Mutations in a nanobody designed against ribosomal protein L30e

The target was the archaeal 50S ribosomal protein L30e, a small RNA-binding component of the large ribosomal subunit. The binder was a nanobody of 116 residues. All structures and changes in binding described here were predicted by computation, and none was measured.

Target sequence: MDEARALKVAVDTGKVIFGIRRTKMAANEKKARLLVVASNCPDVELKSFRGVKVHAFRGTNAELGAACGVPFSVSALAVLDPGESNILSL

Starting nanobody: QVQLVESGGGLVRTGGSLRLSCAASGSTSGIRRYKWYRQAPGLQREWIATIIGRYNVGYASSVEGRFTGSRENEETVYLYLNNLEPEDTAVYYCEVFDEDTGRDYWGQGTQVTVSS

Structure prediction before any mutation:
């Protein structure tokens, strides 16, 4: 699976929340179906979060942002709806 | 709570152009992302464009190169429809996803009709 393509499609066609704080909120409220965490994400709680599948993205927050097709860095994101993507297969 | 109003639809000849707008009001602070969808008679709603912040991030292949989304300000986005064809006839909707609450909101739509 090309994870960069899956992320882009999820962002385009699905429902994705960006940011450490918002990702934690979505995960705690059981709205998130997948968390994706950048390699340089400073938040240790997200990396070991229980109750939601966590994918460790192998790139930095800059690379995760680029994979999502956005011009800002992304340290963490929550997928609420995969849309047309196969992102939940990670 | 967010309210969305689409406008700018109408009747246009093949090859013509329209500019649609989507105006958001209410509790808009959590809105970073706008999407455009359309629904032709008897078909399922089709995603056509996504705008995040002030950036266009994607288009459906059926409209890429002909449609352009833009963001005027925090509460207003546009969709420029160029080189319209009869198959573009549909009701066009904007949708927002509030990242703070995880809720989505839809407008009532604006009709675009493209004549031969």
């Amino acid at each position: 699976m090309d994870e960069a393509r899956a992320l882009k499609v999820a962002v385009d066609t699905g429902k994705v929340i960006f940011g450490i704080r918002r990702t934690k909120m979505a995960a705690n409220e059981k709205k998130a179906r997948l968390l994706v965490v950048a390699s340089n994400c400073p938040d240790v709680e997200l990396k070991s979060f229980r109750g939601v599948k966590v994918h460790a993205f192998r790139g930095t927050n800059a690379e995760l942002g680029a994979a999502c097709g956005v011009p800002f860095s992304v340290s963490a994101l929550a997928v609420l709806d995969p849309g047309e993507s196969n992102i939940l297969s990670l | 709570q967010v309210q969305l109003v689409e406008s700018g639809g109408g009747l246009v000849r093949t090859g013509g152009s329209l500019r649609l707008s989507c105006a958001a009001s209410g509790s808009t602070s959590g809105i970073r992302r706008y999407k455009w969808y359309r629904q032709a008679p008897g078909l399922q709603r089709e995603w056509i464009a996504t705008i995040i912040g002030r950036y266009n991030v994607g288009y459906a292949s059926s409209v890429e190169g002909r449609f352009t989304g833009s963001r005027e300000n925090e509460e207003t986005v546009y969709l420029y429809l160029n080189n319209l064809e009869p198959e573009d006839t549909a009701v066009y909707y904007c949708e927002v996803f509030d990242e703070d609450t995880g809720r989505d909101y839809w407008g009532q739509g604006t009709q675009v009709t493209v004549s031969s």

Residues are numbered sequentially along each chain, without an antibody numbering scheme. The site on the target centred on a strand running from Lys15 to Phe18. On one side lay a helix carrying Val11 and Asp12, followed by Thr13 and Gly14. On the other lay a helix bearing Arg21, Arg22 and Met25, with Lys31 and Leu80 nearby. A loop from Gly69 to Phe72 completed the surface. The starting nanobody met this site with all three CDRs and the framework residue Trp47. Each mutant was made from the best design so far and compared with it.

Mutant 1. Leucine in place of Asp100, in CDR3, was predicted to be a regression from the starting design. The aspartate had formed a salt bridge with the target's Arg22, which an uncharged leucine cannot do. No reliable pose emerged for the mutant, so its contacts could not be read, but the lost charge pairing was a plausible cause. Asp100 was retained.

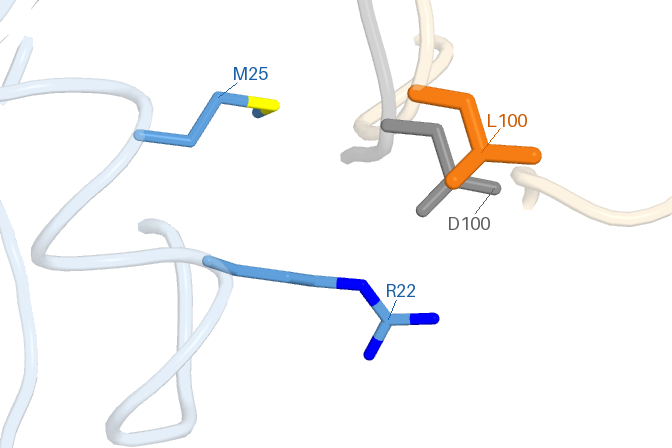
Leucine in place of Asp100, overlaid on the earlier pose near Arg22 and Met25, with the old side chain gray, the new one orange and target residues blue. The close-ups each come from a single predicted structure, whose polar contacts are dashed; a bond that most other predictions lack is treated as absent in the text.

Mutant 2. With leucine in place of Gly102, in CDR3, predicted affinity was higher. The glycine had only grazed the target's Lys31 and Leu80, whereas leucine packed against Ile17, Met25, Ala26 and Lys31. Elsewhere, the binder's Ile52 came to rest on target Val70. The leucine probably helped by covering a largely nonpolar patch that glycine, having no side chain, had left open. This mutant became the best design so far.

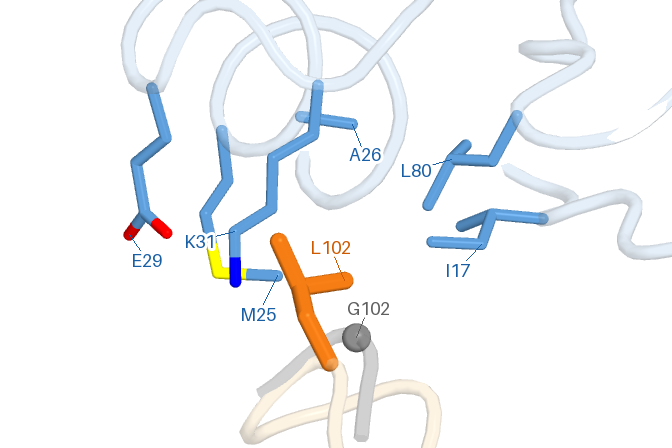
Leucine in place of Gly102, with the target's Ile17, Met25, Ala26, Lys31 and Leu80.

Mutant 3. For asparagine in place of Lys35, in CDR1, binding was expected to be far weaker. The lysine had hydrogen-bonded to the target backbone at Val11, Asp12 and Gly14, where a helix ends. Exposed carbonyls at the end of a helix suit a positive amino group, and asparagine is both neutral and much shorter. Losing this anchor was the likely cause, although the mutant could not be placed on the target with confidence. Lys35 stayed.

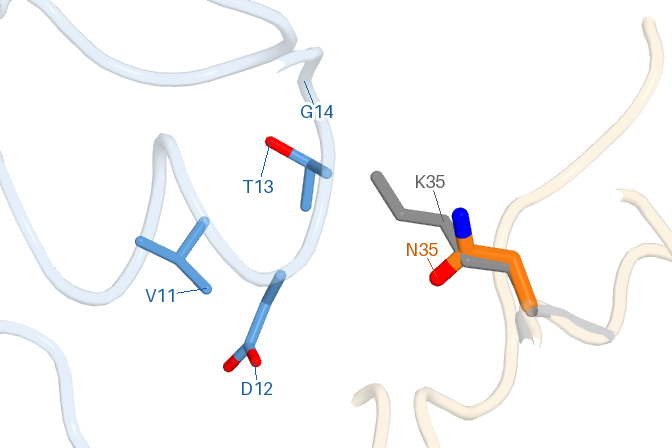
Asparagine in place of Lys35, overlaid on the earlier pose beside the target's Val11, Asp12, Thr13 and Gly14.

Mutant 4. Alanine in place of Asp100 was a predicted setback. By this stage the aspartate paired with the target's Arg21 as well as Arg22, while alanine merely brushed Met25. The binder's Tyr55 gained packing on target Pro71 and its Val57 a backbone hydrogen bond to Lys8, but Ile52 left Val70. Since a small and a large neutral residue had both fared worse here, the negative charge appeared to be what mattered. The mutation was dropped.

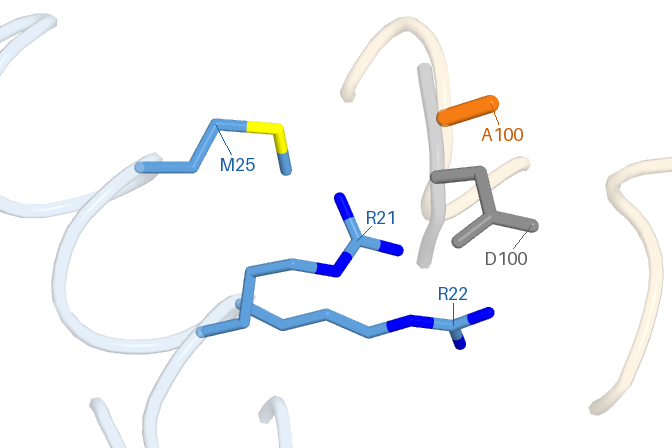
Alanine in place of Asp100, with the target's Arg21, Arg22 and Met25.

Mutant 5. Leucine in place of Arg33, in CDR1, was predicted to be a large improvement. The arginine had hydrogen-bonded to the backbone of target Val16 and packed on Phe18, and leucine made only slight contact with Val11 and Phe18. Around it, the binder's Arg32 gained packing and a backbone hydrogen bond at Phe18, and Leu102 reached Leu80. One interpretation was that holding a bulky, charged group against these nonpolar residues had cost more than its hydrogen bond repaid. Leu33 was carried forward.

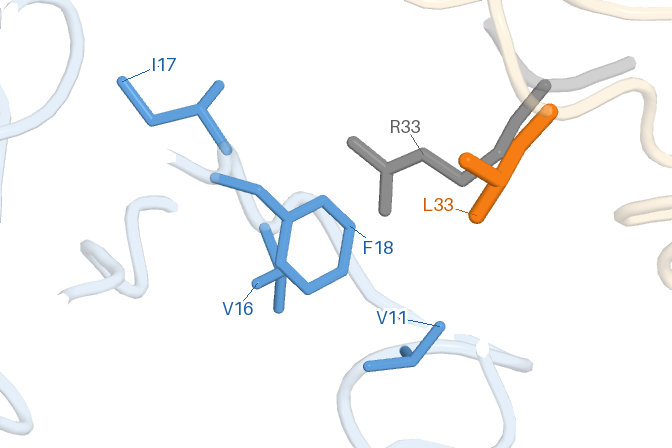
Leucine in place of Arg33, with the target's Val11, Val16, Ile17 and Phe18.

Mutant 6. Tryptophan in place of each of Arg32, Ile52 and Glu99, together with serine in place of Lys35, had a strongly detrimental predicted effect. Arg32 had lain against the target's Phe18 and Phe72, and Ile52 against Val70 and Pro71. Glu99 had packed on Ile17 and Arg22 and bonded to the Phe18 backbone. No dependable pose was found. Removing the Lys35 anchor might have been enough, and the large rings might have crowded the interface, but the effects could not be separated. None of the mutations was kept.

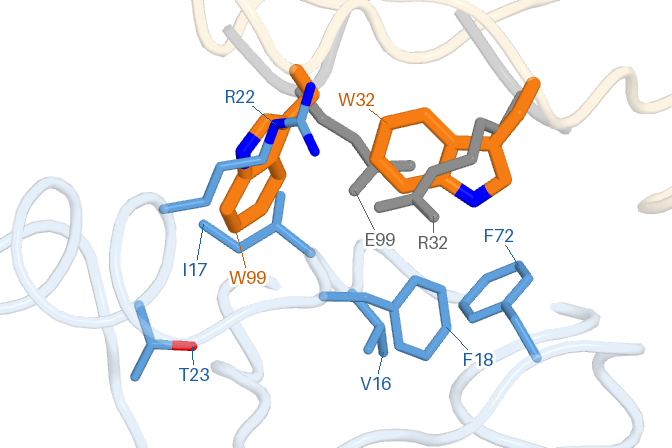
Tryptophan in place of Glu99 and Arg32, overlaid on the earlier pose near the target's Ile17, Phe18, Arg22 and Phe72.

Mutant 7. Serine in place of Asp104, in CDR3, brought no real change in predicted binding. The aspartate's salt bridge with target Lys15 gave way to a glancing contact. Salt bridges exposed to water often contribute little, because the separated charges are already well solvated, and that may have applied here. The best design so far kept Asp104.

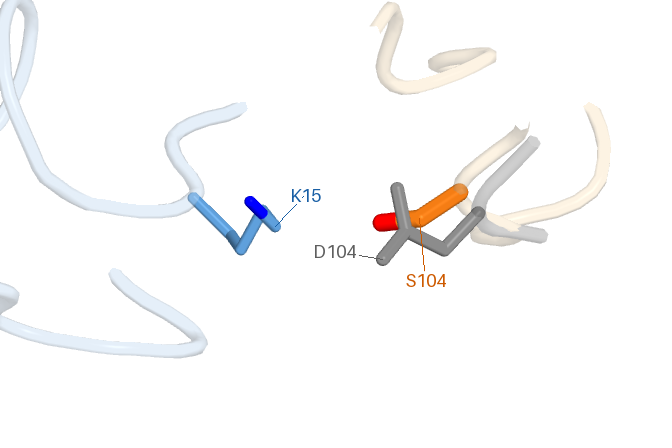
Serine in place of Asp104, beside the target's Lys15.

Mutant 8. With proline in place of Leu33, serine in place of Lys35, aspartate in place of Thr50 and glutamate in place of Asp100, predicted affinity was much lower. The binding geometry was left unresolved. Lys35 and Thr50 had both packed on target Asp12 and bonded to its backbone, so the mutations removed a positive charge there and brought a negative one close. Proline could also have distorted CDR1, while glutamate preserved the charge facing Arg21 and Arg22. No single mutation could be blamed, and all were discarded.

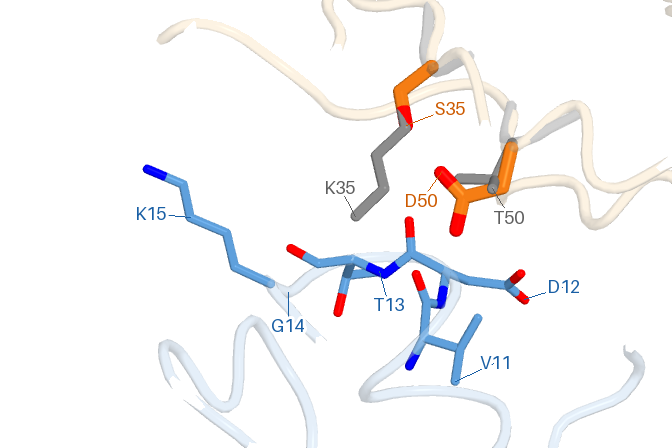
Serine in place of Lys35 and aspartate in place of Thr50, overlaid on the earlier pose along the target's Val11 to Lys15.

Mutant 9. For leucine in place of Tyr34, alanine in place of Ile52, isoleucine in place of Leu102 and serine in place of Asp104, binding was expected to be stronger. Position 34 had no steady target contact before or after. Ala52 still packed on target Val70 but gave up Pro71, while the binder's Asn56 settled against Gly69 and Pro71. Ile102 held the same nonpolar patch as leucine, apart from Ala26. Ser104 gave up the salt bridge to target Lys15, and the binder's Glu95 formed one instead. Arg32 lost its contacts with target Phe18, and Phe97 its packing on Leu80. Ser104 alone had been neutral, and the gain could not be assigned to any one mutation. All four were carried forward.

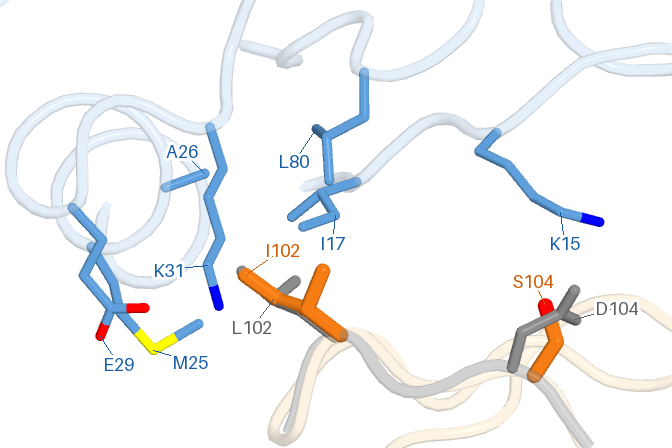
Isoleucine in place of Leu102 and serine in place of Asp104, with the target's Lys15, Ile17, Met25, Lys31 and Leu80.

Mutant 10. Aspartate in place of Glu99, in CDR3, amounted to a predicted setback. Like glutamate, it packed on target Ile17 and bonded to the Phe18 backbone, and it also packed on Arg22. Contact with target Leu80 passed from the binder's Ile102 to Phe97. These contacts did not explain the decline, though the shorter side chain may have made the same bond with more strain. Glu99 remained.

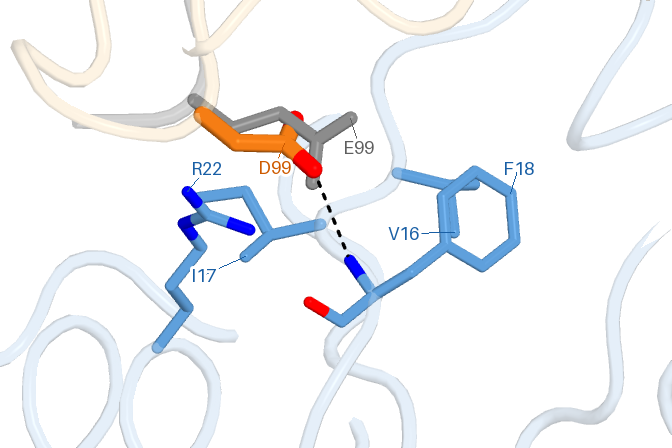
Aspartate in place of Glu99, with the target's Val16, Ile17, Phe18 and Arg22.

Mutant 11. Tyrosine in place of Ser29, in CDR1, was predicted to make little difference. Both residues only skimmed the target's Arg22. The position seemed to lie too far out on the rim for an aromatic ring to find a surface to cover, and the mutation was not adopted.

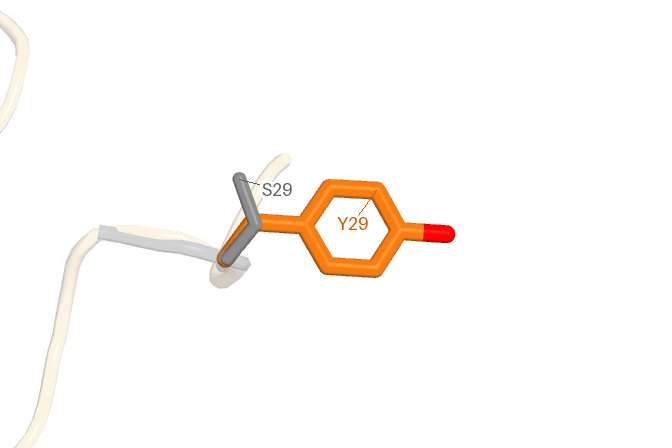
Tyrosine in place of Ser29, with no target residue close enough to be drawn.

Mutant 12. The computed effect of arginine in place of Glu99 was detrimental. The hydrogen bond to the target's Phe18 backbone and the packing on Ile17 disappeared, and the new arginine lay against Arg22, a like charge. The salt bridges from the binder's Glu95 to Lys15 and from Asp100 to Arg21 were also lost, although Arg32 no longer sat close to Arg22. Taken with the aspartate result, this suggested that the position needed both the charge and the reach of glutamate, which was retained.

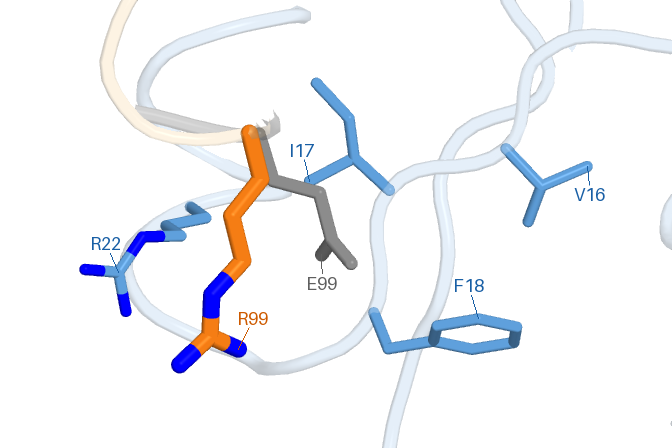
Arginine in place of Glu99, with the target's Val16, Ile17, Phe18 and Arg22.

Mutant 13. Arginine in place of Leu33, restoring the original residue, was a large predicted regression. Leucine had lightly touched the target's Val11, Phe18 and Val70. Arginine recovered its bond to the Val16 backbone and its packing on Phe18, but the binder's Ala52 lost Val70 and Glu95 lost Lys15. The preference for leucine thus held in two backgrounds, supporting the idea that arginine fitted these nonpolar surroundings poorly despite its closer contacts. Leu33 stayed.

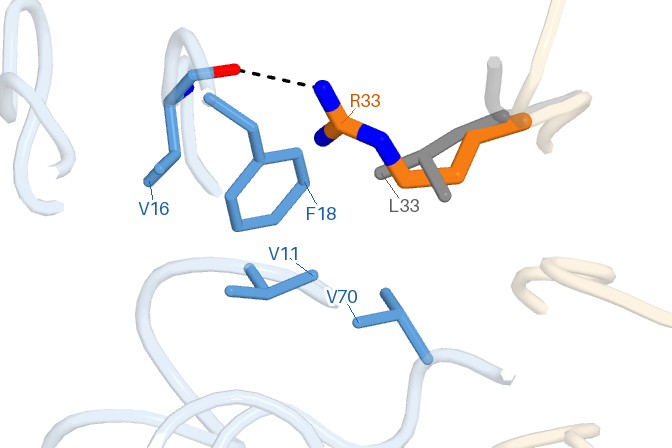
Arginine in place of Leu33, with the target's Val11, Val16, Phe18 and Val70.

Mutant 14. With tyrosine in place of Arg32, in CDR1, modelled affinity was far lower. The arginine had packed on target Phe72 while sitting near the like charge of Arg22. Tyrosine removed that apparent repulsion and packed on Val70, Pro71 and Phe72, and the binder's Glu99 gained packing on Arg22. However, Ala52 lost Val70 and Asn56 lost Pro71. The ring may have displaced CDR2 from the target loop, though the contacts hardly accounted for so large a decline. Arg32 was kept.

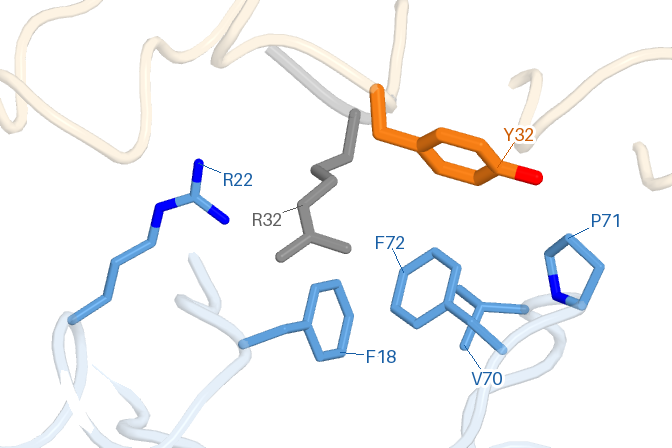
Tyrosine in place of Arg32, with the target's Phe18, Arg22, Val70, Pro71 and Phe72.

Mutant 15. For phenylalanine in place of Arg32, methionine in place of Leu33, glutamine in place of Gly58 and arginine in place of Phe97, binding was expected to be much weaker. No trustworthy complex was obtained. Position 32 again carried an aromatic ring, and a positive charge replaced the phenylalanine that had packed on target Lys15 and Ile17. Either could have hurt. Leu33 and Gly58 had made only light contacts, the latter with target Lys8 and Asp12. The cause remained open, and the set was dropped.

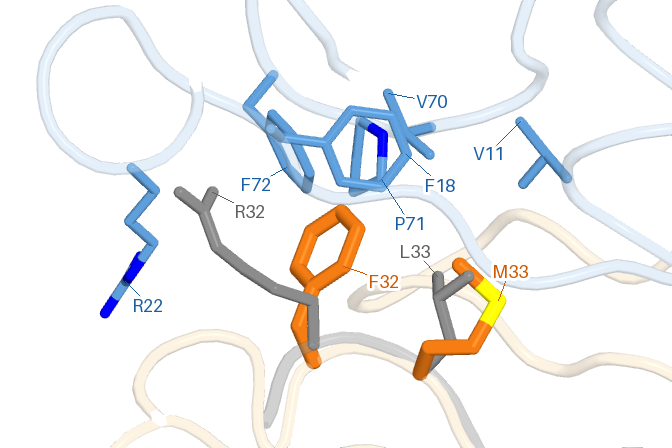
Methionine in place of Leu33 and phenylalanine in place of Arg32, overlaid on the earlier pose near the target's Val11, Phe18, Arg22 and Val70 to Phe72.

Mutant 16. Glycine in place of Ser104 was a neutral change in the prediction. The faint contact with target Lys15 vanished. The binder's Arg32 regained its bond to the Phe18 backbone, Phe97 took over Leu80 from Ile102, and Ile102 reached Ala26. Together with the earlier exchange of aspartate for serine, this implied that side chain 104 contributed little. Ser104 was left in place.

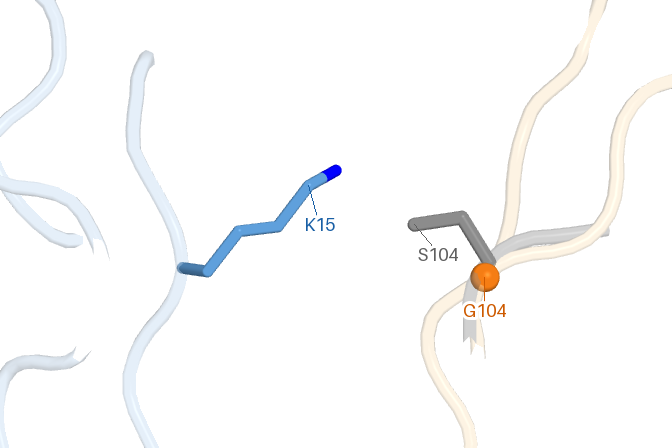
Glycine in place of Ser104, beside the target's Lys15.

Mutant 17. Leucine in place of Phe97, in CDR3, was predicted to leave binding about the same. Leucine kept the packing on target Ile17 but not on Lys15. The binder's Ile102 traded Ile17 and Leu80 for Ala26, Arg32 bonded to the Phe18 backbone, and Glu99 packed on Arg22. Nonpolar cover for Ile17 seemed sufficient at position 97, with no need for a ring. The design kept Phe97.

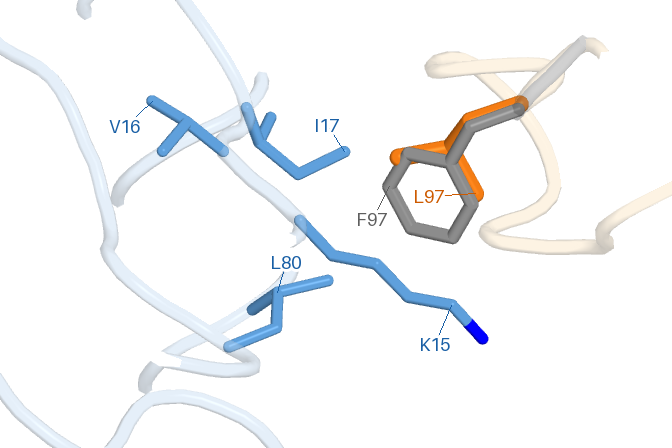
Leucine in place of Phe97, with the target's Lys15, Val16, Ile17 and Leu80.

Mutant 18. The predicted effect of arginine in place of Lys35, tyrosine in place of Thr50, methionine in place of Asn56 and glutamate in place of Ile102 was severely detrimental. The mutant had no convincing pose. Larger groups replaced the residues bonded to the backbone around target Asp12. Methionine could not reproduce asparagine's side-chain hydrogen bonding, where Asn56 had bonded to the Gly69 backbone, and glutamate brought a charge to the patch around Ile17 and Met25. Any of these could have contributed, and none was kept.

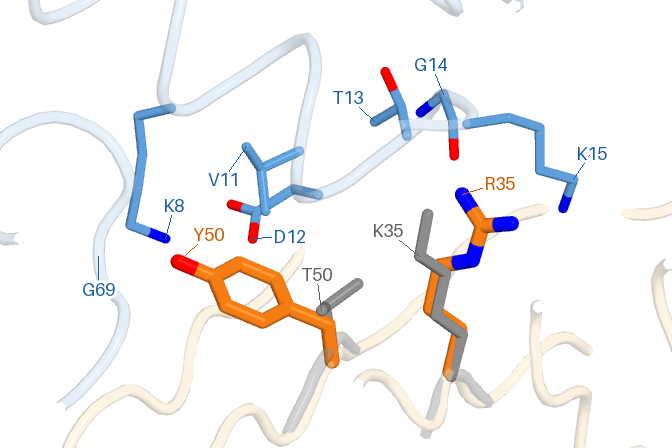
Arginine in place of Lys35 and tyrosine in place of Thr50, overlaid on the earlier pose near the target's Lys8, Val11 to Lys15 and Gly69.

The best design overall was mutant 9, which had a confidently modelled interface and was predicted to bind far better than the starting nanobody. It carried leucine in place of Arg33 and of Tyr34, alanine in place of Ile52, isoleucine in place of Gly102 and serine in place of Asp104.

Final nanobody: QVQLVESGGGLVRTGGSLRLSCAASGSTSGIRLLKWYRQAPGLQREWIATIAGRYNVGYASSVEGRFTGSRENEETVYLYLNNLEPEDTAVYYCEVFDEDTIRSYWGQGTQVTVSS

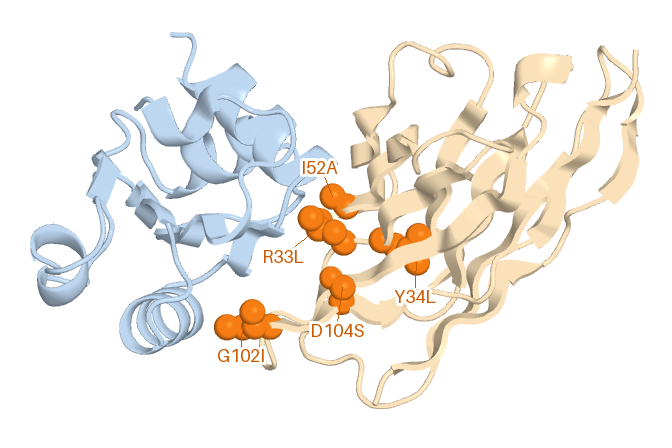
The final complex, with the target pale blue, the binder pale orange and the side chains that differ from the start as orange spheres.

The predictions favored a binder that gripped the target backbone around Asp12 with Lys35, supported by Trp47 and Thr50. Every mutant lacking Lys35 fared far worse, though only asparagine was tested alone. They also favored acidic residues toward the target's basic helix: aspartate at 100 for Arg21 and Arg22, and glutamate at 99 for the neighbouring Phe18 backbone. The patch around target Ile17, Met25 and Leu80 suited leucine or isoleucine at 102, with phenylalanine or leucine at 97 also covering Ile17. Leucine was strongly preferred to arginine at 33, whereas arginine was strongly preferred to tyrosine at 32. Ala52 and Asn56 met the target's Gly69 to Pro71 loop and Glu95 paired with Lys15, but none of these was tested alone. Positions 29 and 104 tolerated the substitutions tried.

The changes to avoid, according to the predictions, were replacing Lys35, neutralizing Asp100, shortening Glu99 or reversing its charge, and putting arginine at 33 or tyrosine at 32. An added hydrogen bond or extra packing did not reliably improve predicted binding, particularly when neighbouring residues lost contacts in exchange.